# Side-chain swaps in an antibody Fv against a Pediococcus cyclophilin-like protein

The starting design was an antibody Fv modelled against a cyclophilin-like domain-containing protein from Pediococcus. All structures and effects here come from prediction and may not match real binding.

Target: MKITFNESAYLLEPEKNHTAAAIQKKFPQTLTLQRRGDIEYYAKLAFQPVTVGVTTTAQIHAGGLYYYEDWNVLSFQLQGADITPFKMIYLGELESTFVRLLRDAQSELTVKLSND

Starting design: VH: QVQLQQSGPRLVRPSQTLSLTCAISGDSITTSTAAWSWIRQSPSRGLEWLGRTRYSGSWENDYAVSVKSRITVNPDTSRNQFTLQLNSVTPEDTALYYCARIYMGYQGFDIWGQGTLVTVSS VL: QSALTQPASVSGSPGQSITISCTGTSSDSGNGLYVSWYQQHPDKAPKVLLYENSERASGVSSRFSGSKSGNTASLTISGLQAEDQADYHCSSKGSNTEMVFGGGTKLTVL

Numbering is sequential along each chain. Antibody residues are labelled heavy or light, and unlabelled residues are the target's.

Heavy Arg54, heavy Glu60 and light Glu52 formed salt bridges with Asp70, Lys87 and Arg36, respectively. Heavy CDR3 lay against the aromatic Tyr68, Trp71 and Phe86, while the light chain covered Ile39 and the loop from Ala81 to Thr84. Each variant was made from, and compared with, the parent sequence, meaning the best design so far.

## Heavy G105Y

Heavy Gly105, in CDR3, made a backbone hydrogen bond to Arg36. For predicted binding, G105Y was beneficial, and it joined the parent sequence.

The tyrosine hydrogen-bonded to Glu40 and nestled among Arg36, Tyr68, Ile83, Phe86 and Met88. It probably filled a largely hydrophobic space that glycine had left empty.

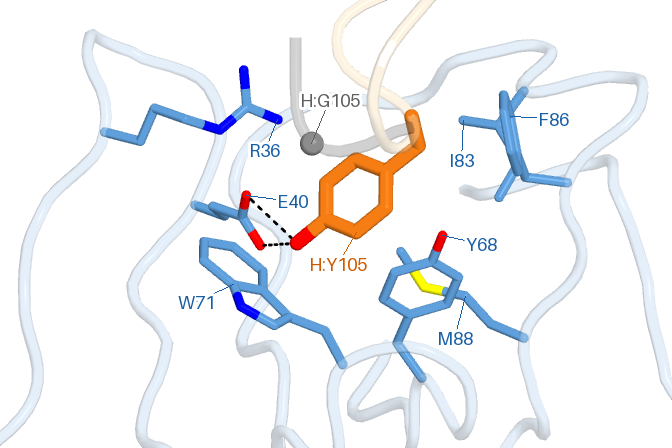
Heavy G105Y (old residue gray, new orange), overlaid on the new pose, with target residues including Glu40, Tyr68 and Phe86 in blue. Throughout, dashed lines are the polar contacts of just the one model drawn; the description keeps to bonds found in a majority of the models.

## Heavy M104G

Neighbouring heavy Met104 rested against Tyr68 and Trp71. With M104G in place, modelled binding was about the same, and the parent sequence kept methionine.

Glycine only grazed the aromatics, suggesting that the methionine's contacts brought little net benefit.

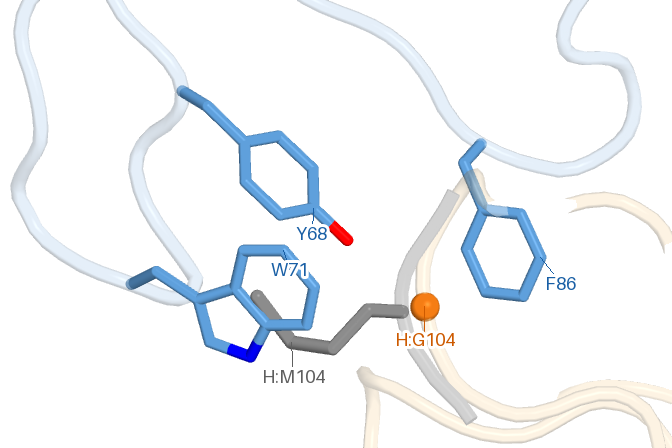
Heavy M104G beside target Tyr68, Trp71 and Phe86.

## Heavy S32H with light N31V/Y34E

In the CDR1 loops, heavy Ser32 hydrogen-bonded to Asp70 and light Asn31 touched Gly80. Light Tyr34 covered Ile39 and Ala81 and hydrogen-bonded to Gln79 and the Gly80 backbone. This variant was predicted to bind far more loosely than the parent sequence.

It could not be placed reliably, so contacts offer no explanation. Glutamate beside hydrophobic Ile39 is one suspect, but no swap was isolated.

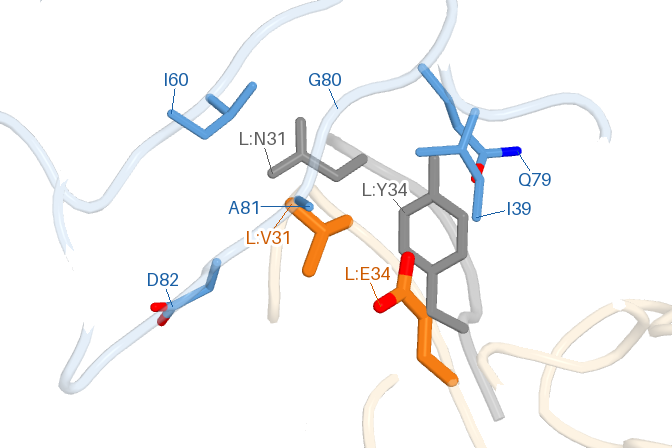
Light N31V/Y34E near target Ile39, Gln79, Gly80 and Ala81.

## Heavy T33I/R54L

Heavy Thr33, in CDR1, touched Asp70, while heavy Arg54, in CDR2, paired with that aspartate and lay across Pro85 and Phe86. For T33I/R54L, expected binding was much weaker than the parent sequence's.

No dependable pose emerged. Replacing two polar neighbours of a carboxylate with hydrocarbon may have left its charge poorly compensated.

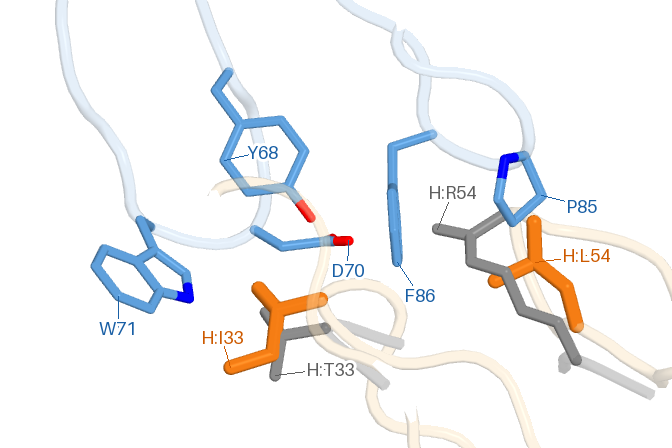
Heavy T33I/R54L with target Asp70, Trp71, Pro85 and Phe86.

## Heavy Y106E

Heavy Tyr106, in CDR3, leaned on Arg36. For computed binding, Y106E was very harmful.

The model settled on no clear arrangement. Glutamate might look like a natural partner for arginine, but this single swap suggests that the ring's bulk mattered, or that nearby Glu40 repelled the new charge.

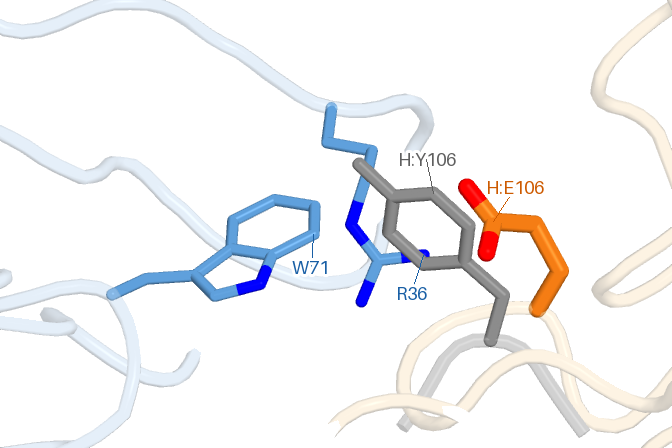
Heavy Y106E with target Arg36 and Trp71.

## Heavy T33S with light N31R/K93A

Heavy Thr33 touched Asp70, and light Asn31 touched Gly80. Light Lys93, in CDR3, ran along Asp82 and Thr84, hydrogen-bonding to the latter's backbone. With these swaps in place, predicted binding was far weaker than for the parent sequence.

The pose was too uncertain to interpret. Losing the lysine's hydrogen bond and crowding the target loop with arginine are both plausible causes.

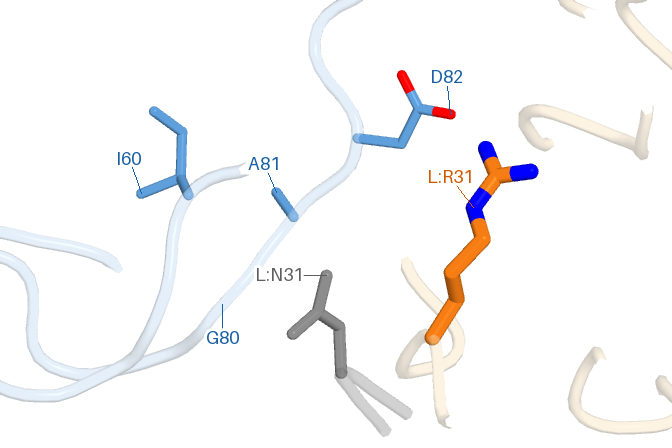
Light N31R, overlaid on the parent pose, near target Gly80, Ala81 and Asp82.

## Heavy S56K with light Y34I/T97G

Heavy Ser56, in CDR2, had no consistent target contact. Light Tyr34 spanned Ile39 and Gln79 through Ala81, and light Thr97, in CDR3, touched Thr84. This variant was predicted to be far tighter, and it became the parent sequence.

Heavy Lys56 formed salt bridges with Glu69 and Asp70. Light Ile34 still touched Ile39 and Gln79 without the tyrosine's hydrogen bonds, while the light Gly32 backbone gained one to Gln79. Light Gly97 only brushed Asp82 and Thr84. Charge pairing at the acidic helix is an attractive explanation, though the swaps share the credit.

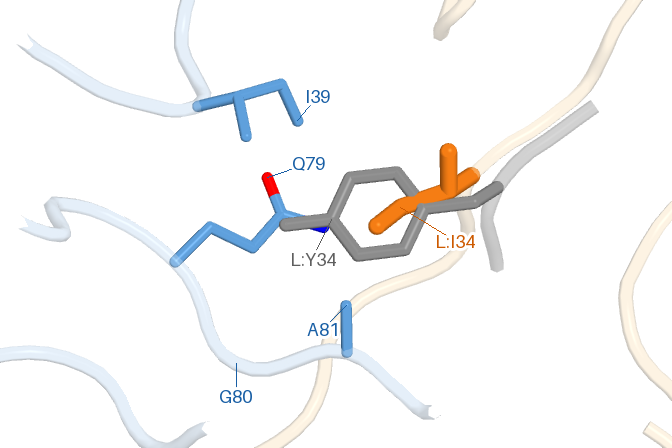
Light Y34I beside target Ile39, Gln79, Gly80 and Ala81.

## Heavy R54K with light I34V/E55K

Heavy Arg54 now hydrogen-bonded to the Pro85 backbone as well as pairing with Asp70. Light Ile34 touched Ile39 and Gln79, and light Glu55, in CDR2, hydrogen-bonded to the Gly37 backbone. For this variant, expected binding was far weaker than the parent sequence's.

There was no trustworthy pose. Lysine keeps the charge but lacks arginine's flat, branched head, so it may not serve both partners. Either light swap could also be responsible.

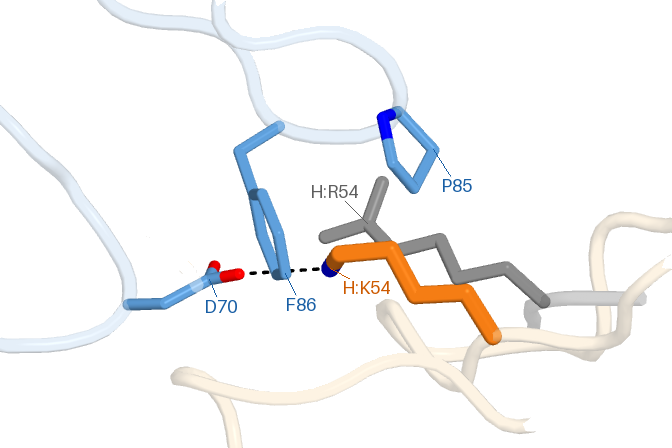
Heavy R54K with target Asp70, Pro85 and Phe86.

## Heavy E60W with light K93F

Heavy Glu60, in CDR2, paired with Lys87, and light Lys93 met Asp82 and the Thr84 backbone. For modelled binding, this pair of swaps was severely harmful.

New contacts could not be assigned, but neither aromatic can reproduce the old polar interaction, which probably contributed.

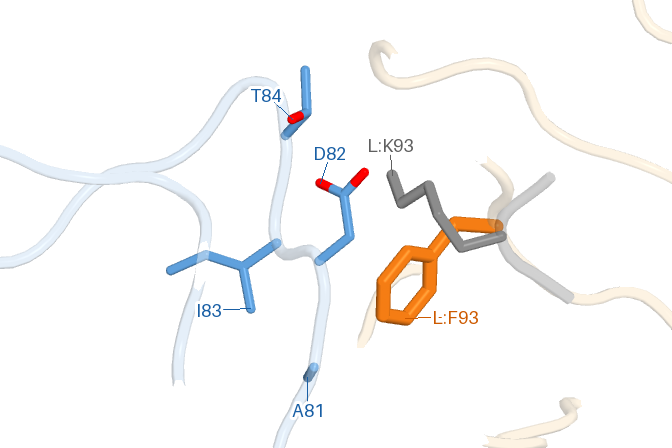
Light K93F, overlaid on the parent pose, near target Asp82, Ile83 and Thr84.

## Heavy A35V/K56S with light G97N

Heavy Ala35, in CDR1, touched Pro85, heavy Lys56 bridged Glu69 and Asp70, and light Gly97 skimmed Asp82 and Thr84. With these swaps in place, computed binding was much weaker than for the parent sequence.

Valine reached Pro85 and Phe86, and asparagine met Thr84, but serine made no lasting contact. Hydrogen bonds from heavy Ser32 to Asp70 and heavy Arg54 to Pro85 also disappeared. The extra packing apparently could not repay the lost polar interactions.

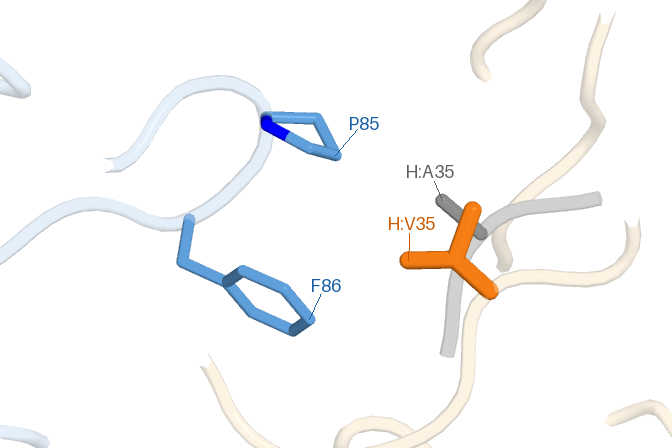
Heavy A35V beside target Pro85 and Phe86.

## Heavy T33V/A34M with light I34L

Heavy Thr33 touched Asp70, heavy Ala34 just reached Phe86, and light Ile34 met Ile39 and Gln79. The prediction flagged this variant as far looser than the parent sequence.

Its placement was uncertain, leaving the cause open. Methionine may have been too large, or the threonine hydroxyl may have been missed.

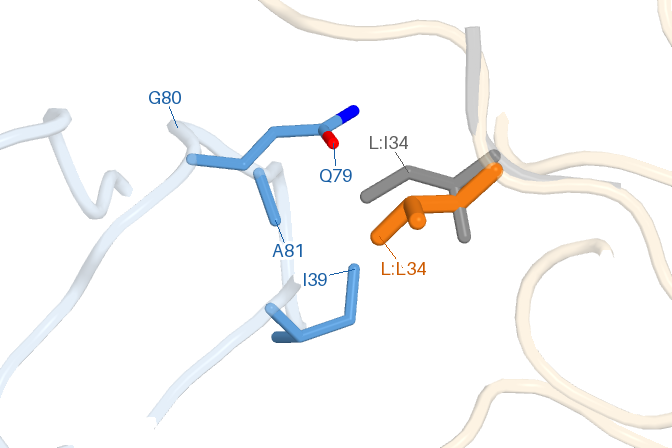
Light I34L, overlaid on the parent pose, near target Ile39 and Gln79.

## Heavy R54V with light E52M

Heavy Arg54 engaged Asp70, Pro85 and Phe86, while light Glu52, in CDR2, paired with Arg36 and touched Ile39. For this variant, expected binding was weaker than the parent sequence's.

Valine retained only Pro85, and methionine only Ile39. Both salt bridges went, as did those from heavy Lys56 to Glu69 and heavy Glu60 to Lys87. That probably outweighed small gains elsewhere, such as heavy Met104 reaching Phe86.

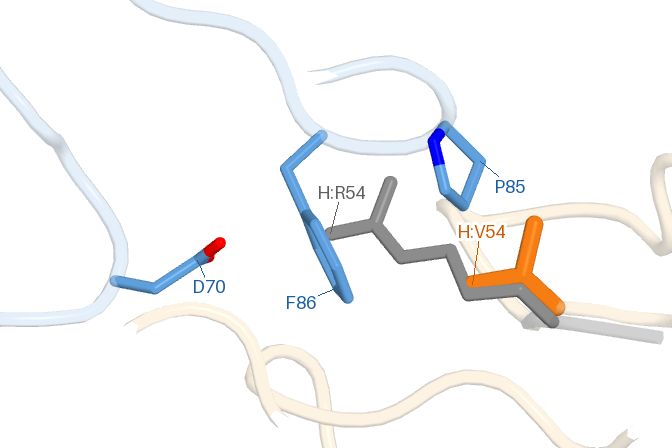
Heavy R54V with target Asp70, Pro85 and Phe86.

## Heavy M104G/Q107G

In CDR3, heavy Met104 lay against Tyr68 and Trp71, and heavy Gln107 against Ile83. For predicted binding, M104G/Q107G was beneficial, and both swaps entered the parent sequence.

The glycines made little or no contact, and a few contacts elsewhere lapsed. However, heavy Tyr105 traded Arg36 for Trp71, and heavy Tyr106 gained Ile39, so a more pliable loop may have seated the rings better. Since M104G alone had been neutral in an earlier background, the gain may depend on Q107G or the combination.

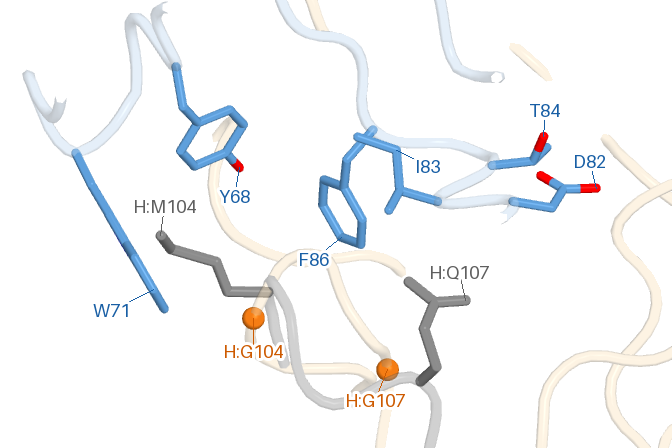
Heavy M104G/Q107G with target Tyr68, Trp71, Ile83 and Phe86.

## Heavy Y103P

Heavy Tyr103, also in CDR3, rested on Trp71. With Y103P in place, modelled binding was about the same, and the parent sequence stayed unchanged.

Proline scarcely reached Trp71, but heavy Ala35 gained Phe86 and heavy Arg52 hydrogen-bonded to the Thr84 backbone, perhaps compensating.

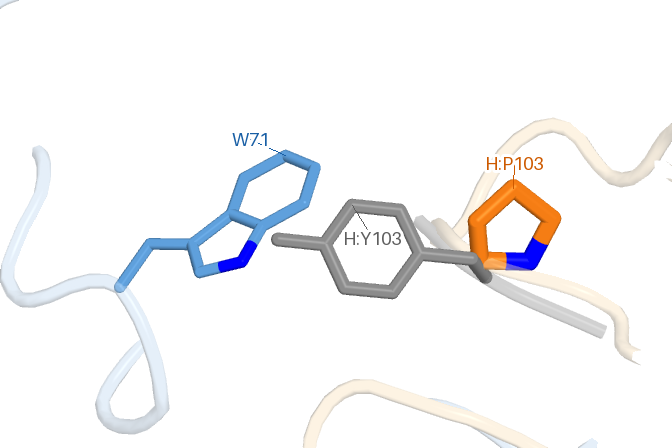
Heavy Y103P beside target Trp71.

## The resulting design and what the predictions favor

The best design carried heavy S56K/M104G/G105Y/Q107G and light Y34I/T97G, and was predicted to bind far better than the start.

Final design: VH: QVQLQQSGPRLVRPSQTLSLTCAISGDSITTSTAAWSWIRQSPSRGLEWLGRTRYKGSWENDYAVSVKSRITVNPDTSRNQFTLQLNSVTPEDTALYYCARIYGYYGGFDIWGQGTLVTVSS VL: QSALTQPASVSGSPGQSITISCTGTSSDSGNGLIVSWYQQHPDKAPKVLLYENSERASGVSSRFSGSKSGNTASLTISGLQAEDQADYHCSSKGSNGEMVFGGGTKLTVL

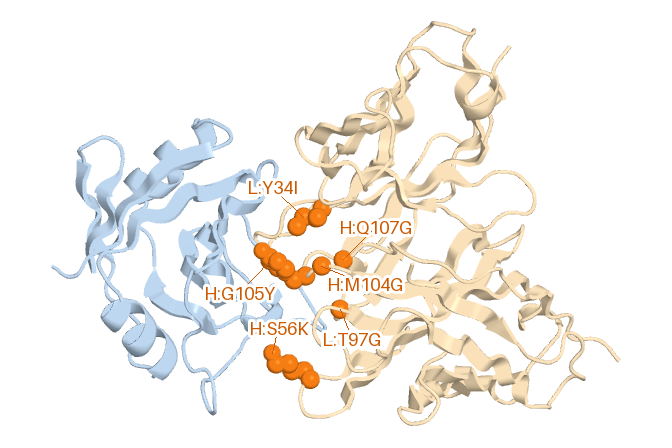
The final complex, with the target pale blue, the antibody pale orange and side chains that differ from the start as orange spheres.

The predictions favor an aromatic centre. Tyrosines at heavy 105 and 106 both hydrogen-bonded to Glu40 in the final model, the first lying among Tyr68, Trp71, Phe86 and Met88 and the second against Arg36, Ile39 and Ile83. Beside them, glycines suited heavy 104 and 107, and the ring at heavy 103 appeared dispensable.

Around that centre they favor complementary charges: heavy Arg54 and Lys56 facing the Glu69–Asp70 patch, heavy Glu60 facing Lys87, light Glu52 facing Arg36, and light Lys93 beside Asp82 and the Thr84 backbone. Support for these comes from combined swaps, so their individual weights are uncertain.

They disfavor glutamate at heavy 106 and combinations that trade those charged residues for hydrophobic or small neutral ones. Even conservative-looking swaps at heavy 33, heavy 54 and light Ile34 deserve caution, since every variant containing one was predicted to bind worse.